# Side-chain swaps in a minibinder against eIF1

The target is eukaryotic translation initiation factor eIF1: MSIQNLNTFDPFADAIKGADDDVQDGLVHIRIQQRNGRKTLTTVQGLSAEYDLKKIVRSCKKEFACNGTVIEHPEYGEVLQLQGDQRENICQWLTKVGLAKSDQLKVHGF

The starting minibinder is: SPERRRRLEKFLDLVREVKRGRVSKRIIHRMTVNIRLEMEDAPKEKLEKLMEEGRRKYKKAKKEGKSDEEIYEIFKDFFERLLRL

Here is the predicted structure of the unmutated complex.
Amino acid sequence: MSIQNLNTFDPFADAIKGADDDVQDGLVHIRIQQRNGRKTLTTVQGLSAEYDLKKIVRSCKKEFACNGTVIEHPEYGEVLQLQGDQRENICQWLTKVGLAKSDQLKVHGF
Amino acid sequence: SPERRRRLEKFLDLVREVKRGRVSKRIIHRMTVNIRLEMEDAPKEKLEKLMEEGRRKYKKAKKEGKSDEEIYEIFKDFFERLLRL
């Protein structure tokens, strides 16, 4: 009864399957910004610099049907910024694609 | 594009580590994530054809007892072609 499936289809899966091991150094911080009457923003900080964040944001925009961009922060470097409250969506998506494990996600503002 | 070239260069760095005999779960996982991210934007029909070709080459290489280096060349070629879809 494995349902798996929908999004884990990896060509040659037995050859390149990742282990369950830690795939991210340090925490990924997920924050929300709300202002009076203004649209909510979700930010994602701390993803490995090895990855192309512009590619990642493009995938998130498509998957979550939202706007998004990469911003440059003086201390943190590149940070994802997504329109709306995407905290749950981004947590599920990051773990699904293997960019972070759930115990590496720190969600602020719950 | 410059962004696409950068993604290719990073993937090739991972392949080079494998060819030097430095295979680790972390490197294999990083290769998997890079492939998965690139597949999400690929045109479906072209991707399906490319995946079939890759599966055939991989299955043949396994049956013939090819080395890890030769197997990872299949993934290198696959990623390069995936970027061009």
């Amino acid at each position: 009864m494995s349902i798996q499936n929908l999004n884990t289809f990896d060509p040659f899966a037995d050859a390149i399957k990742g282990a369950d091991d830690d795939v991210q150094d340090g925490l990924v911080h997920i924050r929300i910004q709300q202002r009076n009457g203004r649209k909510t923003l979700t930010t994602v900080q701390g993803l490995s610099a090895e990855y192309d964040l512009k590619k990642i944001v493009r995938s998130c925009k498509k998957e979550f049907a939202c706007n998004g961009t990469v911003i440059e922060h003086p201390e943190y470097g590149e940070v994802l910024q997504l329109q709306g409250d995407q905290r749950e969506n981004i947590c599920q998506w990051l773990t699904k694609v293997g960019l972070a494990k759930s115990d590496q996600l720190k969600v602020h503002g719950f | 594009s410059p962004e696409r070239r950068r993604r290719l260069e990073k993937f090739l760095d991972l392949v080079r580590e494998v060819k030097r005999g430095r295979v680790s779960k972390r490197i294999i996982h990083r290769m998997t994530v890079n492939i998965r991210l690139e597949m999400e934007d690929a045109p479906k029909e072209k991707l399906e054809k490319l995946m079939e070709e890759g599966r055939r080459k991989y299955k043949k290489a396994k049956k013939e007892g090819k080395s890890d280096e030769e197997i990872y060349e299949i993934f290198k070629d696959f990623f390069e072609r995936l970027l061009r879809l």

Every structure here, and every verdict on whether a swap strengthens, weakens or maintains binding, is computed rather than measured.

## Arg30Lys+Lys59Glu

Problem: How does the starting binder respond to Arg30Lys+Lys59Glu, in its helices 2 and 3?

Solution: The pair is expected to enhance affinity and becomes the working design. Lys30 keeps arginine's salt bridge to target Glu50 and its packing against Tyr51. As the binder shifts, it trades hydrogen bonds to target Val23 and Tyr51 for one to Ser48 and a salt bridge to Asp25. Position 59 makes no lasting contact, so Lys30 is the likelier cause, though neither swap is tested alone.

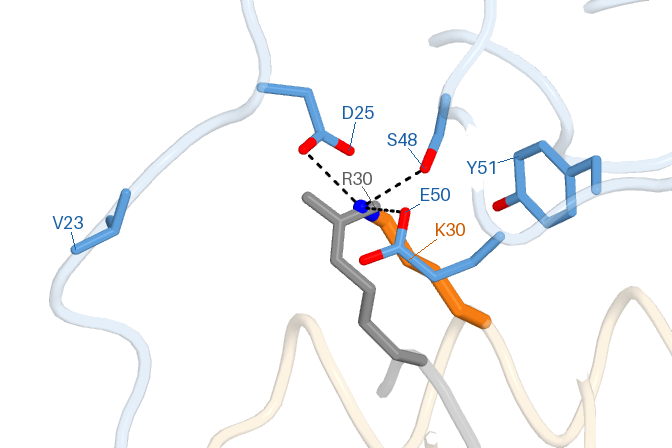
Arg30Lys, old side chain gray and new orange, with target Asp25, Ser48, Glu50 and Tyr51 in blue. Here and below, any dashes link polar atoms that lie close in one sampled model; a bond that most other predictions lack is treated as absent in the text.

## Ile28Lys

Problem: What does Ile28Lys do in helix 2?

Solution: It is predicted to destabilize the complex. Isoleucine rests against target Ala15 and Ile16, whereas lysine meets Phe9 in a shifted pose. A charged side chain probably suits that nonpolar patch less well.

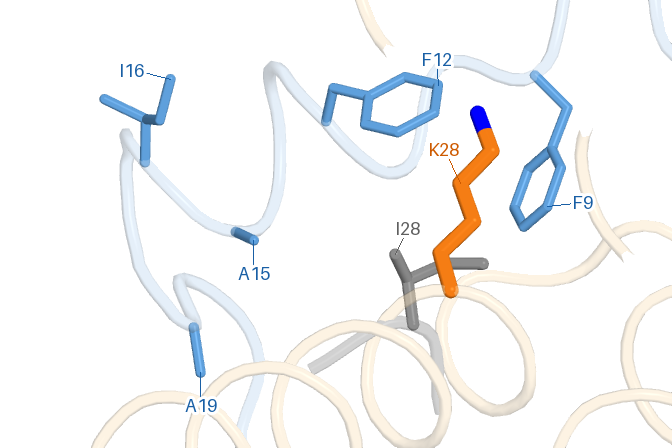
Ile28Lys with target Phe9, Ala15 and Ile16.

## Arg7Asp+Phe75Tyr

Problem: How does Arg7Asp+Phe75Tyr, in helices 1 and 4, fare?

Solution: This mutant is expected to reduce affinity sharply. Arg7 lies against target Asp52 and Lys55, and binder Phe75 against target Phe12. Aspartate might repel Asp52, or tyrosine's hydroxyl might resist burial, but the mutant has no reliable pose to examine.

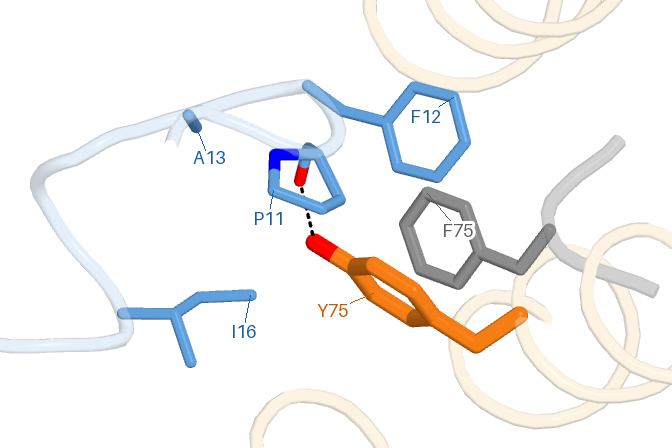
Phe75Tyr with target Pro11, Phe12 and Ile16.

## Lys10Arg

Problem: What follows from Lys10Arg in helix 1?

Solution: It is expected to hurt badly. Both side chains hydrogen-bond to the backbone of target Ala49, but arginine loses lysine's packing against Tyr51 and Asp52. Binder Lys30 also releases target Ser48 and Tyr51. Positive charge alone seems insufficient here.

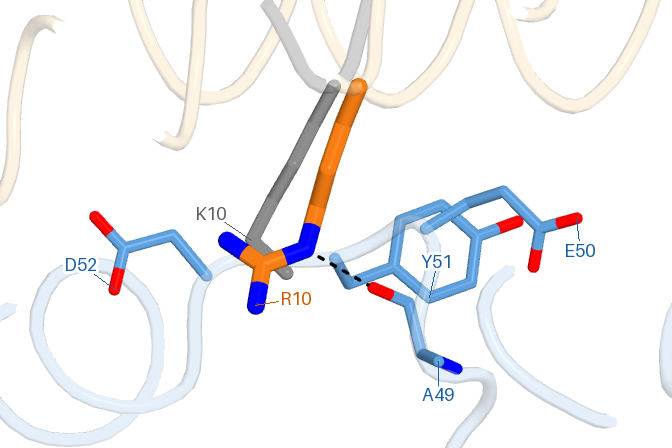
Lys10Arg with target Ala49, Tyr51 and Asp52.

## Asp41Pro

Problem: What is the effect of Asp41Pro in helix 2?

Solution: Strong destabilization is predicted, with no dependable pose. Asp41 forms salt bridges with target Lys55 and Lys62. Proline cannot replace them and may also distort the helix.

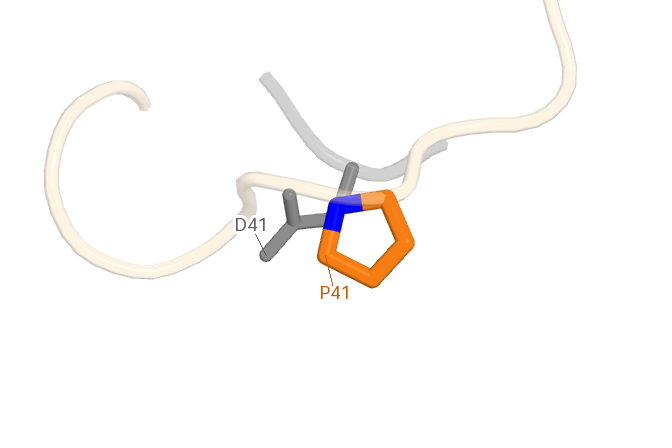
Asp41Pro, with the old binder overlaid on the new pose and no target residues drawn.

## Lys10Ile+Leu14Tyr

Problem: Does Lys10Ile+Leu14Tyr, in helix 1, help or hurt?

Solution: It is expected to hurt greatly, and its placement is uncertain. Isoleucine cannot supply lysine's hydrogen bond to target Ala49, while tyrosine may crowd the spot where binder Leu14 meets target Glu50. Either swap could be responsible.

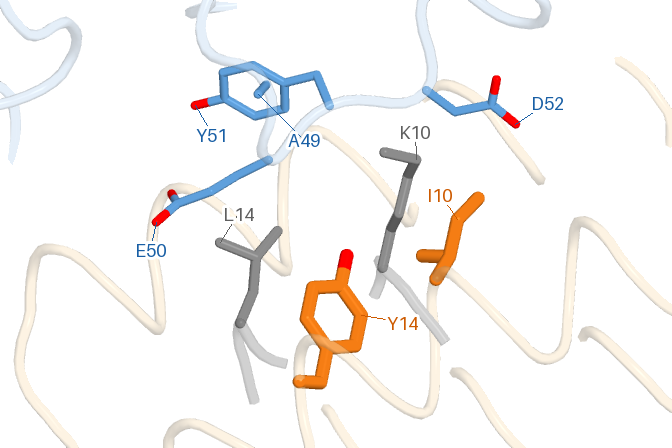
Lys10Ile+Leu14Tyr with target Ala49, Glu50, Tyr51 and Asp52.

## Ile35Met+Leu37Trp

Problem: What comes of Ile35Met+Leu37Trp in helix 2?

Solution: The pair is predicted to destabilize the complex severely. Binder Ile35 touches target Phe12, and binder Leu37 nestles against target Lys55 and Trp93. The replacements may fit poorly, especially bulky tryptophan, though no trustworthy pose confirms this.

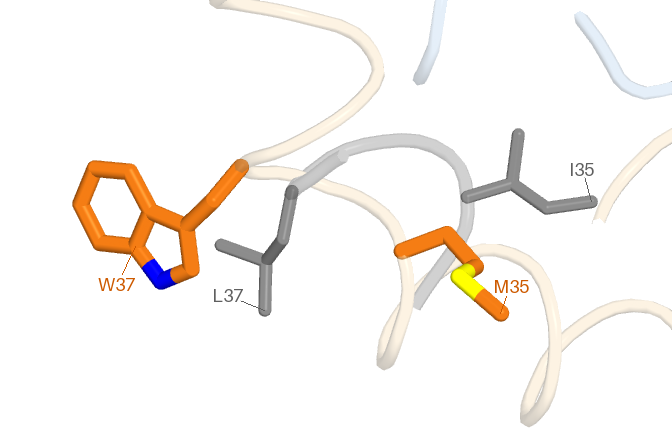
Ile35Met+Leu37Trp, with the old binder overlaid on the new pose.

## Lys10Ala+Lys62Arg

Problem: How does Lys10Ala+Lys62Arg, in helices 1 and 3, compare with the working design?

Solution: Affinity is expected to fall steeply, and no clear pose emerges. Alanine is probably too short to reach target Ala49, Tyr51 and Asp52. Arginine could in principle keep binder Lys62's salt bridge to target Asp14, but the two effects cannot be separated.

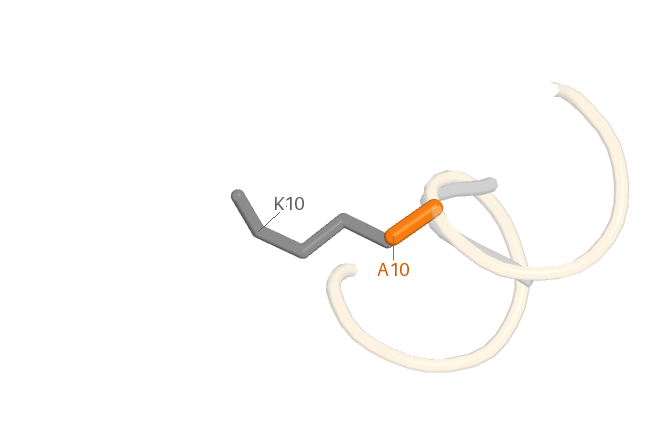
Lys10Ala, with the old binder overlaid on the new pose.

## Lys25Glu

Problem: What happens when Lys25Glu reverses a charge in helix 2?

Solution: Predicted affinity is about unchanged, and the swap is not kept. Lysine touches target Ala19 and shares a backbone hydrogen bond with Asp20, while glutamate only grazes Ile16 and Ala19. Those lysine contacts apparently contribute little.

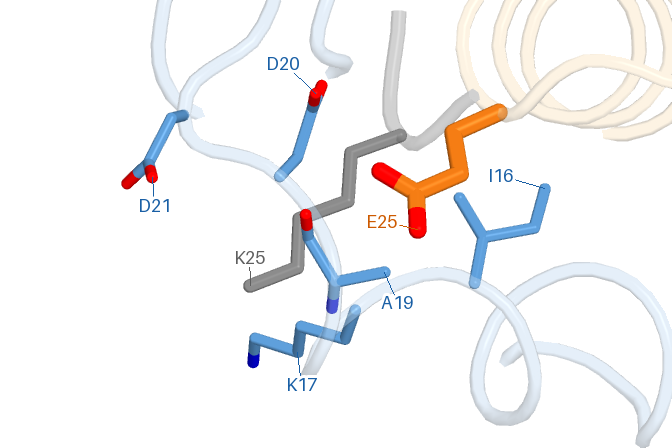
Lys25Glu with target Ile16, Ala19 and Asp20.

## Asn34His

Problem: What does Asn34His do in helix 2?

Solution: It is predicted to stabilize the complex and joins the working design. Asparagine hydrogen-bonds to the backbone of target Glu50. Histidine also bonds to Glu50 and adds packing against it and Tyr51, plausibly because its ring offers both polarity and a flat surface. The pose shifts, drawing binder Lys10 away from its earlier contacts.

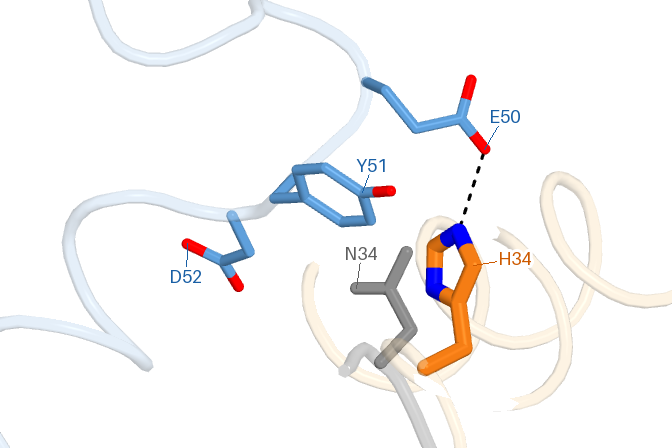
Asn34His with target Glu50, Tyr51 and Asp52.

## Lys25Met+Asp68His

Problem: How does Lys25Met+Asp68His, in helices 2 and 4, fare?

Solution: It is expected to reduce affinity. Lysine only brushes target Asp21, whereas methionine lies against Lys17, Gly18 and Asp20. Position 68 loses a faint contact with target Ile3. The shifted binder also gives up packing on target Asp14 and Ala15 while gaining contacts elsewhere, so no clear explanation emerges.

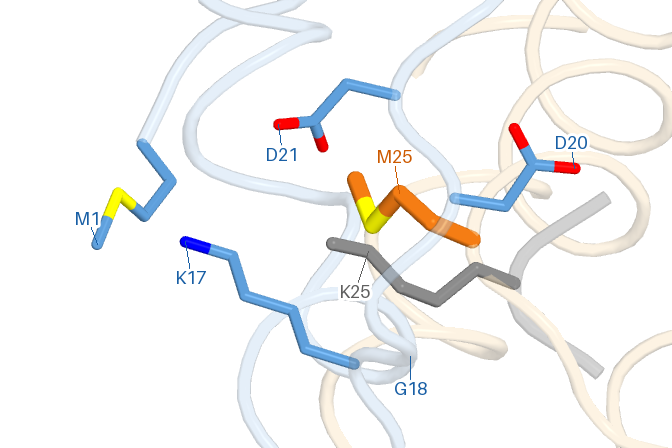
Lys25Met with target Lys17, Gly18, Asp20 and Asp21.

## Lys10Glu

Problem: What is the effect of Lys10Glu in helix 1?

Solution: A large loss of affinity is expected. Lys10 now only skims target Ala49 and Glu50, and glutamate makes no stable contact. Repulsion from this acidic stretch may explain why the pose shifts and binder His34 loses its hydrogen bond to target Glu50.

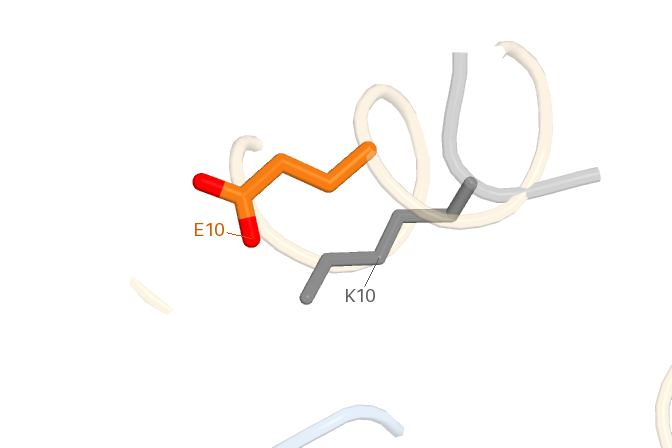
Lys10Glu, with the old binder overlaid on the new pose.

## Arg7Glu+Arg36Pro

Problem: What follows from Arg7Glu+Arg36Pro, in helices 1 and 2?

Solution: The mutant is predicted to destabilize the complex greatly and cannot be placed reliably. Glutamate cannot reproduce Arg7's salt bridge to target Asp52. Binder Arg36 touches target Ala15 and bonds to Val97's backbone, and proline probably sacrifices both while bending the helix.

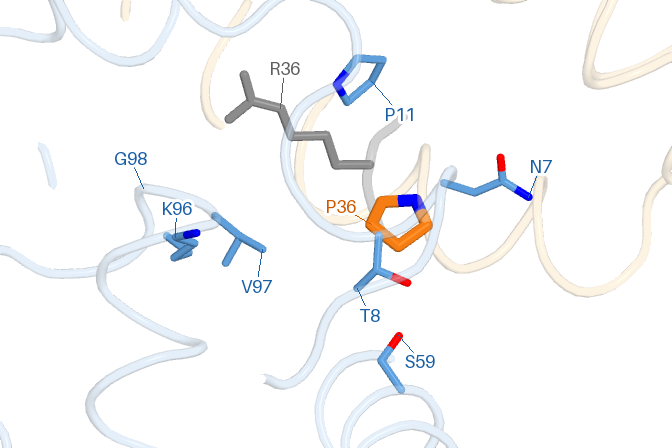
Arg36Pro with target Lys96, Val97 and Gly98.

## Lys10Asn+His29Phe

Problem: Does Lys10Asn+His29Phe, in helices 1 and 2, help or hurt?

Solution: It is expected to hurt badly. Asparagine, like lysine, only grazes target Glu50 but lacks a complementary charge. Phenylalanine keeps histidine's packing on target Val23 and adds Ile16, but loses the hydrogen bond to Gly98's backbone. In the altered pose, binder Arg7 releases target Asp52.

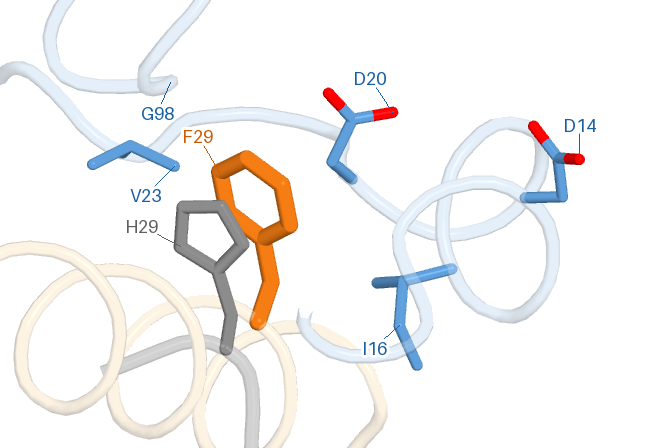
His29Phe with target Ile16, Val23 and Gly98.

## Val33Phe

Problem: What comes of Val33Phe in helix 2?

Solution: It is expected to reduce affinity drastically, leaving no credible pose. Valine fits against target Tyr51, Gly98 and Leu99, a site that probably lacks room for a phenyl ring.

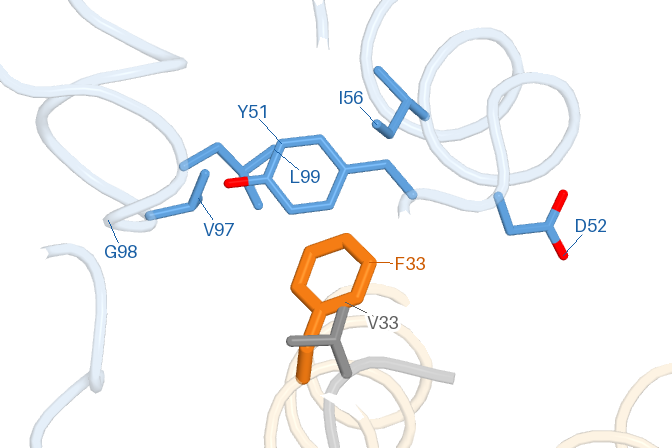
Val33Phe with target Tyr51, Gly98 and Leu99.

## His29Phe

Problem: What does His29Phe do alone?

Solution: It is predicted to destabilize the complex. The ring touches target Ile16, Val23 and Gly98 but cannot hydrogen-bond to Gly98, which may be the cost. The pose also shifts, breaking the Arg7 salt bridge to target Asp52. The loss is milder than with Lys10Asn included, suggesting that swap adds its own penalty.

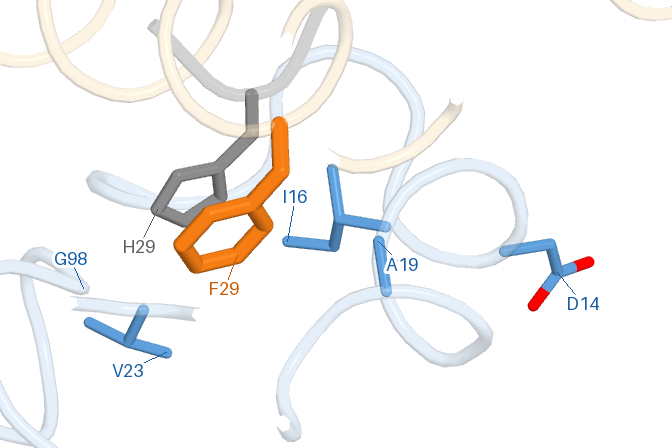
His29Phe with target Ile16, Ala19, Val23 and Gly98.

## Arg7Lys+His34Asn

Problem: How does Arg7Lys+His34Asn, in helices 1 and 2, fare?

Solution: It is expected to hurt severely, and its pose is unresolved. Restoring asparagine undoes a favorable swap, presumably forfeiting packing on target Glu50 and Tyr51. Lysine may also engage target Asp52 less well than arginine, though its share is unknown.

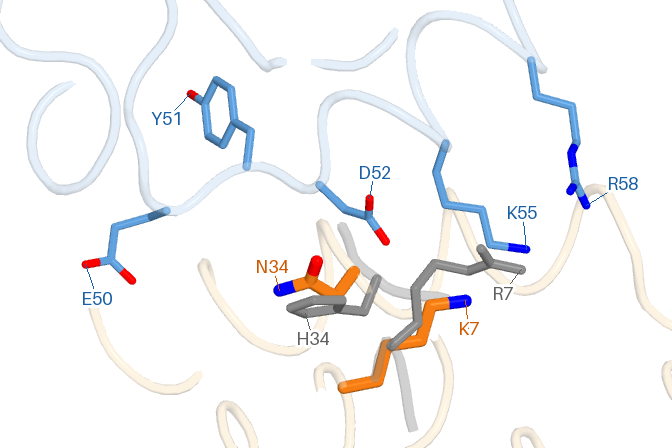
Arg7Lys+His34Asn with target Glu50, Tyr51, Asp52 and Lys55.

## Arg30Lys+Asn34His+Lys59Glu

The best design overall carries these three swaps and is predicted to bind far better than the start: SPERRRRLEKFLDLVREVKRGRVSKRIIHKMTVHIRLEMEDAPKEKLEKLMEEGRRKYEKAKKEGKSDEEIYEIFKDFFERLLRL

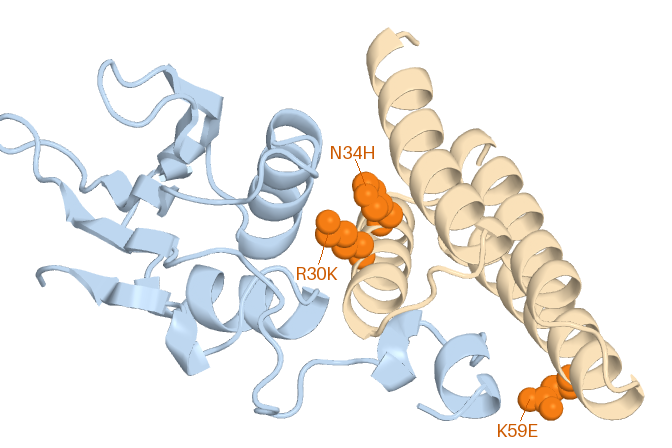
The final complex, target pale blue and binder pale orange, with side chains that differ from the start as orange spheres.

The predictions favor an interface carried by binder helix 2. At its center, modest aliphatic side chains suit the target's nonpolar surface: Val33 against target Tyr51 and Leu99, and Leu37 against target Ile56, Trp93 and Val97. Histidines at binder positions 29 and 34 combine packing with hydrogen bonds to target Gly98 and Glu50.

Around this core, the predictions favor complementary charges: Arg7 facing target Asp52, Asp41 facing target Lys55, and lysine at position 10 and probably 30. Position 28 fares better with isoleucine than lysine, while position 25 tolerates charge reversal. The predictions disfavor replacing Lys10 or placing phenylalanine at 29 or 33. Paired swaps also caution against tryptophan at 37 and acids at 7, and both mutants with proline in helix 2 fare poorly.